# A nanobody against an Rrf2 family regulator

The starting design is a nanobody (VHH) that lays its three CDR loops across two helices and the connecting loop of its target, an Rrf2 family transcriptional regulator from the Patescibacteria group.

Target sequence: MKEILKISSKTHHAVMMVSFLAGYKAKSATPTTLISKYLKLSQRYLEQVAKQLKKAGIIESYRGSAGGYRLKKKNVSMLDIIEAIEGPIKILHCVGGACNIRHKCPSKDIWPKMQKEITKSLSKIKIV

Starting nanobody: QVQLVQSGGGLVQAGGSLRLSCAASVRFAIIYVMGWYRQAPGKQRELVADIFPNGIANYADSGKGRFTISRDNAKNTVYLQMNRLKPEDTAVYYCHALVYSKTAFDAWGQGTQVTVSS

This is the structural model for those sequences.
């Protein structure tokens, strides 16, 4: 099977983390030890993933001896998570080795349209 | 602080059905995920299905389409409906809960034998 489009491991783990937090709608934070144990990921790695999700406003941290996280954003899409981890989606019509006529490129209108459709589709996929 | 008590199981002919139940008795603890594992002789314990408090469920491929997990949060009880049973489903089935009480730990039921005769 060809992997034409591949989600990074970090993005995959971020989706798993958000999905886990969504599975329990308690008002209190979910301890990091629970997330680590269920997902079989180290707490240190989870904290790295969580840092990006926090920066994007998707989750928030809870201090204390247990530590933990909870969802901050009520509606979380696949797009939200991808952009939190990978940055804004840019399907750049890059400067390819074979083509150096950027402003005259025959395909110049295709790539923005493709990016728009991909972004639209990802925003419709709800994780929470 | 957590006790998981299983019921159900037993002997059934191939093509038959069984329903397993597991009730959690909790004190000073929070139950997050509940589910079922099974272990056939000489094999490692494997996940059958688990379910989150909000009802999101995951199924192992071996039982997908034949097994249904459900959860009653008010009773802290999880159920596994097993249909169209095959001899390959013969195993000891263990109730499982992912629990938090000062730390995270796995709680296990006592196990129940499910035997599917051909």
């Amino acid at each position: 099977m060809k992997e034409i489009l591949k989600i990074s491991s970090k993005t995959h783990h971020a989706v798993m983390m958000v999905s886990f937090l969504a599975g329990y709608k308690a008002k209190s934070a979910t301890p990091t030890t629970l997330i680590s144990k269920y997902l079989k990921l180290s707490q240190r790695y989870l904290e790295q993933v969580a840092k990006q999700l926090k920066k994007a406003g998707i989750i928030e941290s809870y201090r204390g001896s247990a530590g933990g996280y909870r969802l901050k954003k009520k509606n979380v899409s696949m797009l939200d998570i991808i952009e939190a981890i990978e940055g804004p989606i840019k399907i750049l019509h890059c400067v390819g080795g074979a083509c150096n006529i950027r402003h005259k490129c025959p395909s110049k209108d295709i790539w923005p349209k493709m990016q728009k459709e991909i972004t639209k589709s990802l925003s419709k996929i709800k994780i929470v | 602080q957590v006790q998981l008590v299983q019921s159900g199981g037993g002997l059934v002919q191939a093509g038959g059905s069984l329903r397993l139940s597991c009730a959690a008795s909790v004190r000073f603890a929070i139950i997050y995920v509940m589910g079922w594992y099974r272990q056939a002789p000489g094999k490692q314990r494997e996940l059958v299905a688990d379910i989150f408090p909000n009802g999101i469920a995951n199924y192992a491929d071996s039982g997908k389409g034949r097994f249904t997990i459900s959860r009653d949060n008010a009773k802290n009880t999880v159920y596994l409906q097993m249909n169209r049973l095959k001899p390959e489903d013969t195993a000891v089935y263990y109730c499982h809960a992912l629990v938090y009480s000062k730390t995270a730990f796995d709680a296990w039921g006592q196990g129940t034998q499910v035997t599917v005769s051909s």

Numbering is sequential along each chain, not by an antibody scheme. All structures are modelled, and every verdict on binding comes from computation rather than measurement.

CDR1 rests on the target's Y24, L34 and Y38. CDR2 lies against target F20, G23 and Y24, hydrogen bonding to the backbone of A22 and G23 and to Y38. CDR3 covers target P31, T33, L34, K37 and Y38, with the binder's D106 forming a salt bridge to K37.

Mutations are always in the binder. Each variant is built from, and compared with, the incumbent, the best design so far.

## Around the target's G23 and Y24

What happens when CDR2 takes the smaller side chain of F52->L?

Result: Predicted affinity is higher, and this variant becomes the incumbent. The leucine keeps target F20 and G23 but gives up Y38 in this model. Elsewhere, the binder's V33 gains target F20, while its Y100 loses target L34. Removing the ring may let the neighbouring side chains settle more closely.

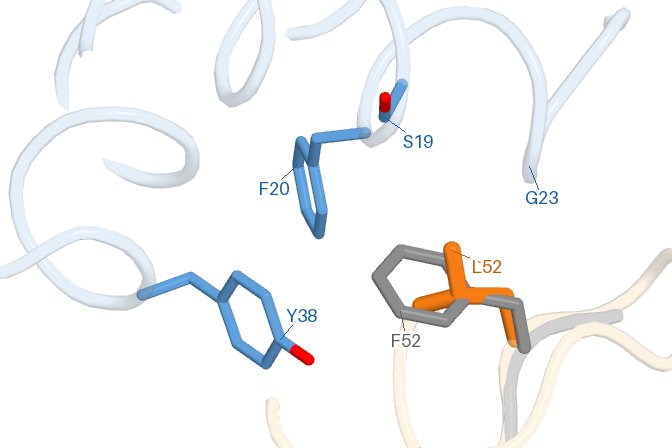
F52->L beside target F20, G23 and Y38, with the old side chain gray, the new one orange and target residues blue. These views use one predicted model apiece and draw its polar contacts as dashes; the discussion ignores those that don't recur across predictions.

How does Y32->F in CDR1 fare together with P53->Y in CDR2?

Result: The pair gives higher predicted affinity and is carried forward. F32 touches target Y24, T30, P31 and L34, just as the tyrosine does. Y53 keeps the proline's contact with target Y24, adds K25 and makes a backbone hydrogen bond with G23. Unlike proline, tyrosine has a backbone NH to donate, which may help, though neither mutation is tested alone.

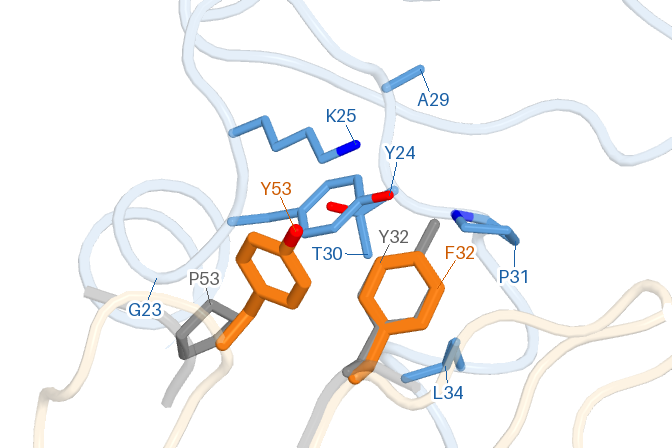
Y32->F and P53->Y with target G23, Y24, K25, P31 and L34.

What about F32->W and Y53->D, joined by A104->V in CDR3?

Result: Predicted affinity is much lower. The complex cannot be modelled reliably, so the new contacts are unknown. Tryptophan may crowd the site of F32, aspartate removes the ring beside target Y24, and valine adds bulk against target T33 and L34.

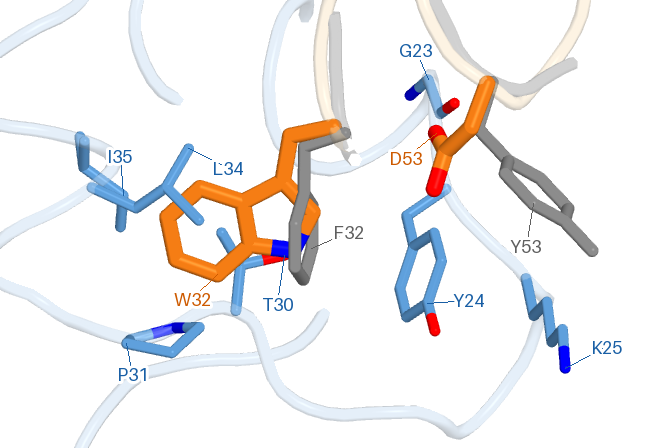
F32->W and Y53->D, laid onto the incumbent's pose, near target Y24, K25 and L34.

Can leucine stand in for the ring in F32->L?

Result: This single mutation leaves predicted affinity far lower, with no dependable binding position. F32 spans target Y24, T30, P31 and L34. Leucine is also hydrophobic, so the site probably needs the ring's flat shape and reach.

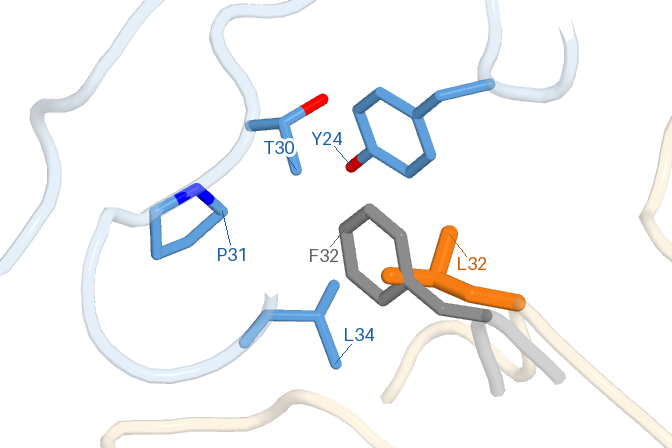
F32->L among target Y24, T30, P31 and L34.

Do polar side chains suit Y53->Q in CDR2 and L98->D in CDR3?

Result: The variant has much lower predicted affinity and an uncertain placement. Glutamine removes the ring lying on target Y24 and K25. Aspartate puts a charge where leucine meets target L34, K37 and Y38, and burying it could cost more than the nearby lysine repays.

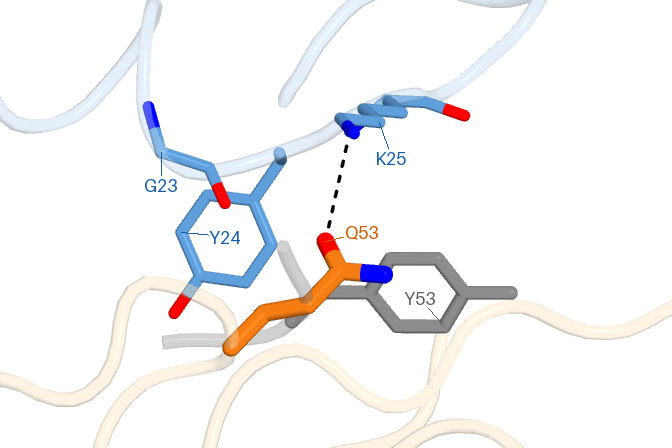
Y53->Q near target G23, Y24 and K25.

## From the target's P31 to Y38

What does a larger CDR1 residue, V33->Y, do?

Result: Predicted affinity falls far lower, and no credible complex emerges. The valine sits against target F20 and Y38, where there is probably too little room for another ring.

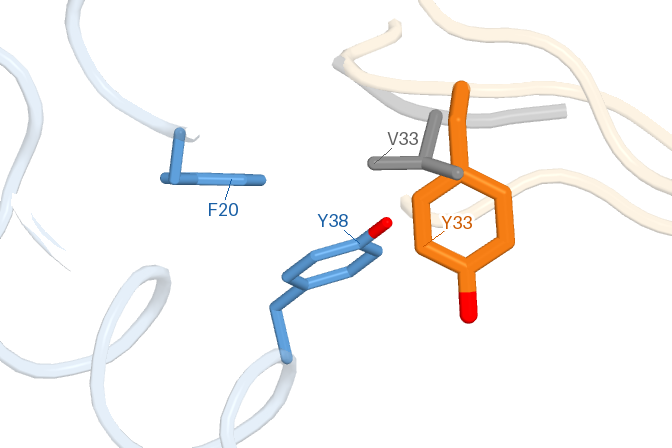
V33->Y beside target F20 and Y38.

How does CDR3 respond to L98->I with Y100->A?

Result: Much lower affinity is predicted, and the docking is unresolved. Isoleucine branches nearer the backbone, which may spoil the fit against target L34, K37 and Y38. Alanine is likely too short to replace the tyrosine on target P31 and A66.

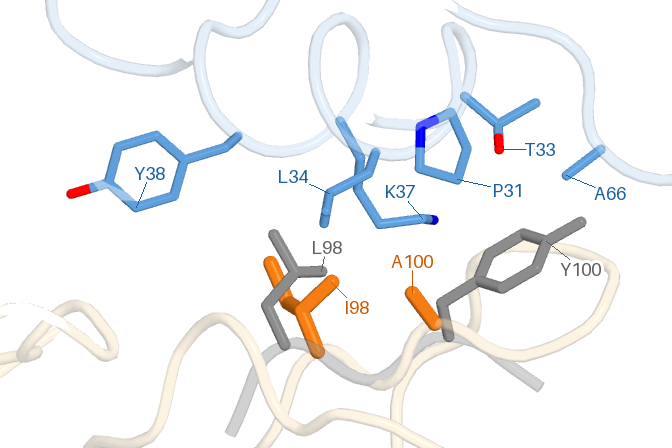
L98->I and Y100->A with target P31, L34, K37, Y38 and A66.

What follows from I56->P in CDR2, plus Y100->H and F105->Y in CDR3?

Result: Predicted affinity is far lower. Position 56 loses its faint contact with target G23, H100 keeps target P31 but loses A66, and position 105 still only grazes target K37. The binder's D50 also stops nestling against target Y38. These small losses may add up, but the blame cannot be divided.

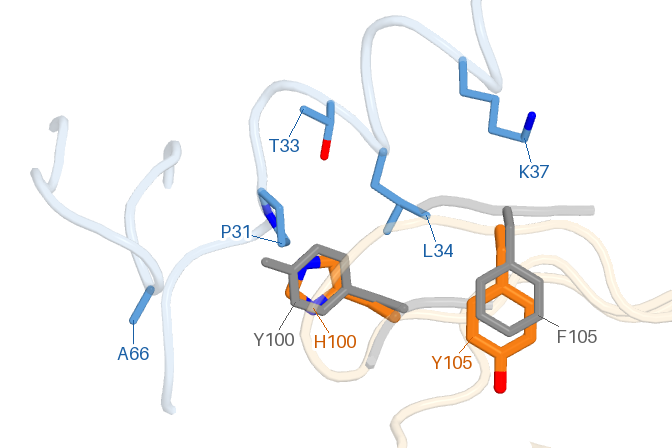
Y100->H and F105->Y near target P31, K37 and A66.

Is the binder sensitive to L52->I in CDR2 with L98->S in CDR3?

Result: Together they bring much lower predicted affinity and no trustworthy structure. In the incumbent, both leucines touch target Y38, with L52 also on F20 and G23. Isoleucine changes the shape on one side, while serine probably leaves a gap on the other.

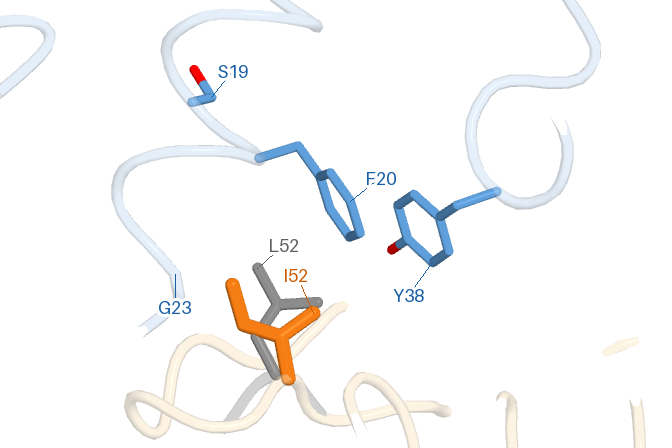
L52->I, laid onto the incumbent's pose, beside target F20, G23 and Y38.

What if CDR3 loses only a hydroxyl, in Y100->F?

Result: Predicted affinity is far lower. The ring stays on target P31 but no longer reaches A66, as with histidine. The tyrosine's tip therefore seems to matter, although this modest contact change does not fully explain so large a drop.

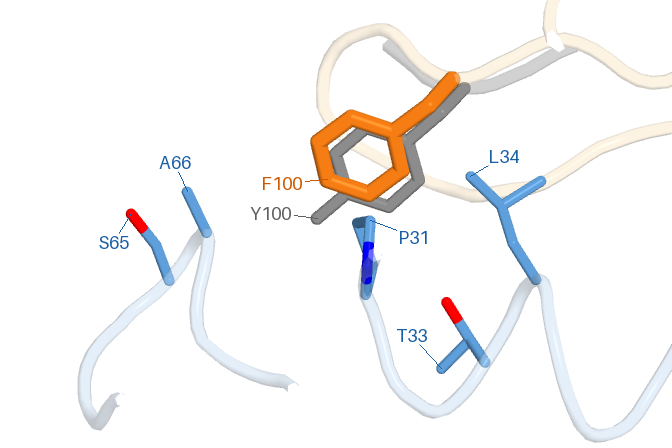
Y100->F near target P31, S65 and A66.

Can the rings be redistributed through I30->Y, F32->I and L98->Y?

Result: This combination has much lower predicted affinity, and its orientation is unclear. Position 32 loses its ring, a change already costly with leucine. The tyrosines add bulk beside target Y24 and Y38, with unknown individual effects.

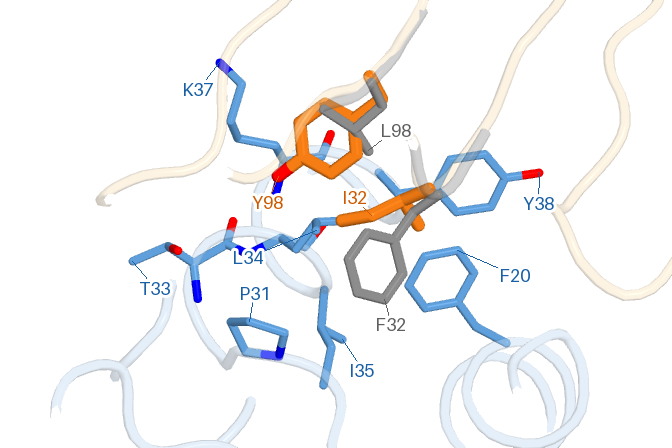
F32->I and L98->Y, laid onto the incumbent's pose, near target P31, L34, K37 and Y38.

How do D50->V in CDR2 and F105->M in CDR3 fare?

Result: Far lower affinity is predicted, without a reliable model. Valine cannot make the aspartate's hydrogen bond to target Y38. That is a plausible cause, but the methionine could contribute even though F105 only skims target K37.

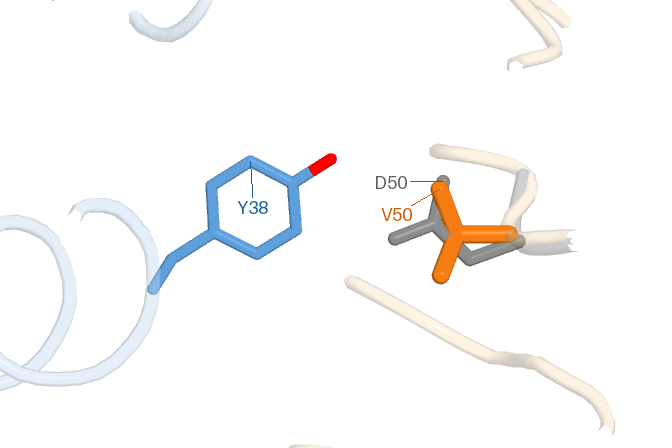
D50->V, laid onto the incumbent's pose, beside target Y38.

## The rim and the core

What does the bigger ring of F105->W do in CDR3?

Result: Predicted affinity is lower. Both side chains merely brush target K37, so the contacts do not explain the decline.

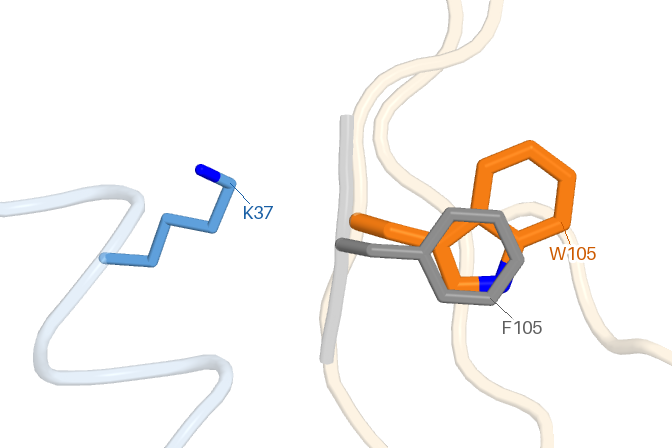
F105->W near target K37.

What about F32->W alongside N58->D in CDR2 and Y100->D in CDR3?

Result: The variant's predicted affinity is much lower, and its placement is doubtful. It enlarges the ring at 32, charges a hydrogen-bond partner of target Y38, and removes the ring from target P31 and A66. Any of these could be responsible.

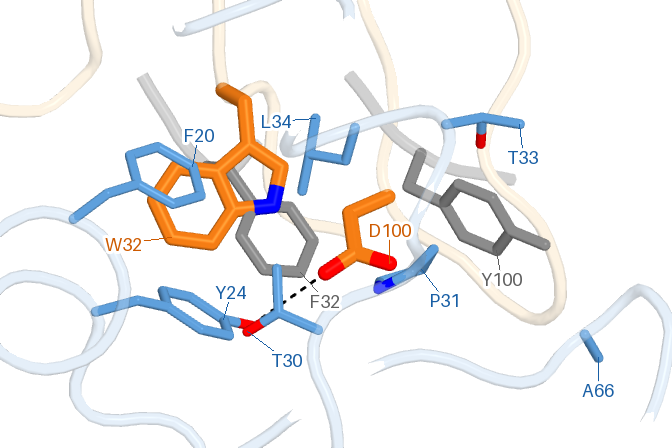
F32->W and Y100->D near target Y24, P31, L34 and A66.

Does the interface accept V33->I with Y100->L?

Result: Predicted affinity ends up far lower, with no convincing complex. Isoleucine may crowd target F20 and Y38, while leucine lacks the tyrosine's reach toward target A66.

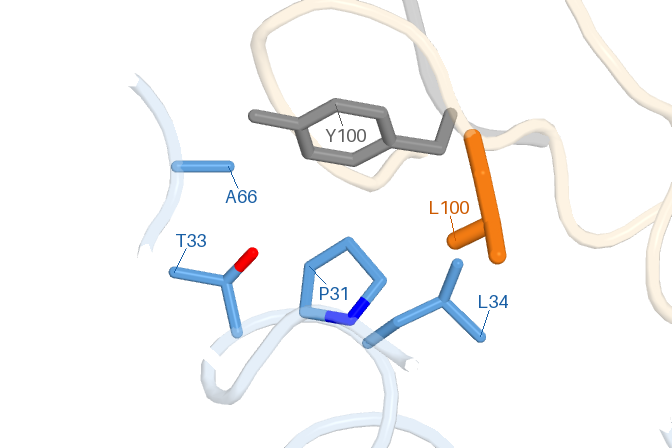
Y100->L, laid onto the incumbent's pose, near target P31, L34 and A66.

What happens when L52->A accompanies F105->Y?

Result: Here predicted affinity is much lower and the binding position is undetermined. Alanine probably leaves a hollow against target F20 and G23, which both phenylalanine and leucine cover. The added hydroxyl at 105 may also play a part.

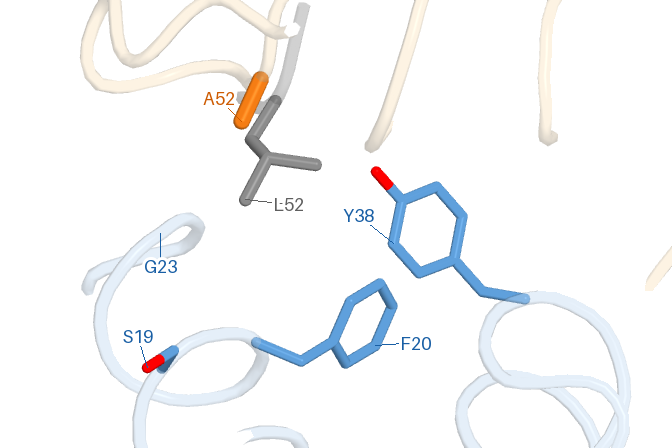
L52->A beside target F20, G23 and Y38.

How do F28->G and I30->T in CDR1 combine with I56->Q in CDR2?

Result: Predicted affinity is higher, and the variant replaces the incumbent. Position 28 makes no lasting target contact before or after, and threonine at 30 preserves the contact with target Y24. Q56 trades a glancing touch on target G23 for a hydrogen bond to S19. That bond may help, as may shedding exposed hydrophobic surface, but the mutations are not separated.

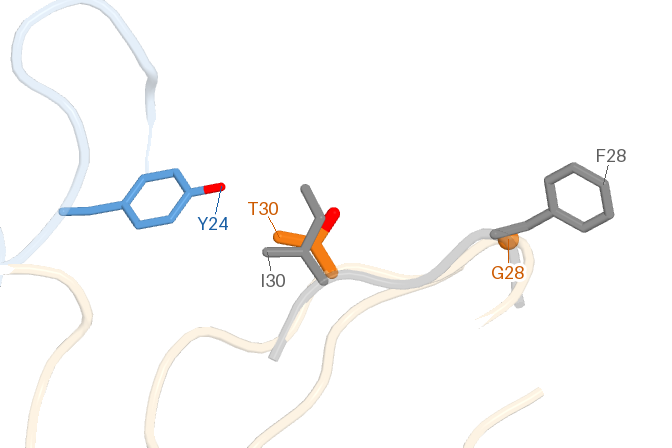
I30->T and F28->G, with target Y24.

## What this target wants

The best design carries F28->G, I30->T, Y32->F, F52->L, P53->Y and I56->Q. Its interface is modelled with confidence, and its predicted affinity is much higher than that of the start.

Final nanobody: QVQLVQSGGGLVQAGGSLRLSCAASVRGATIFVMGWYRQAPGKQRELVADILYNGQANYADSGKGRFTISRDNAKNTVYLQMNRLKPEDTAVYYCHALVYSKTAFDAWGQGTQVTVSS

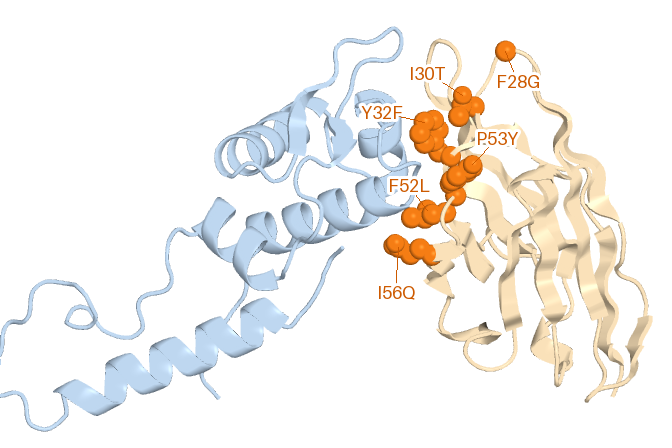
The final complex, with the target pale blue, the binder pale orange and side chains that differ from the start as orange spheres.

The predictions favor a closely fitted hydrophobic core. In the binder, that means a phenylalanine-sized ring at 32 against target Y24, P31 and L34, a small valine at 33 against target F20 and Y38, and leucine at 52 over target F20 and G23. Tyrosine at 100 spans target P31 and A66. Leucine at 98 and tyrosine at 53 also look worth keeping, though they are changed only in combinations.

Polar contacts surround this core in the best model. The binder's D50 and N58 bond to target Y38, its Y53 and N54 to the target backbone at A22 and G23, its Q56 to target S19, and its D106 to target K37.

The single mutations argue against leucine at 32, tyrosine at 33, phenylalanine at 100 and tryptophan at 105. Less directly, the combinations warn against shrinking or charging the core. The predictions favor preserving its shape and placing small or polar residues at the rim positions 28, 30 and 56.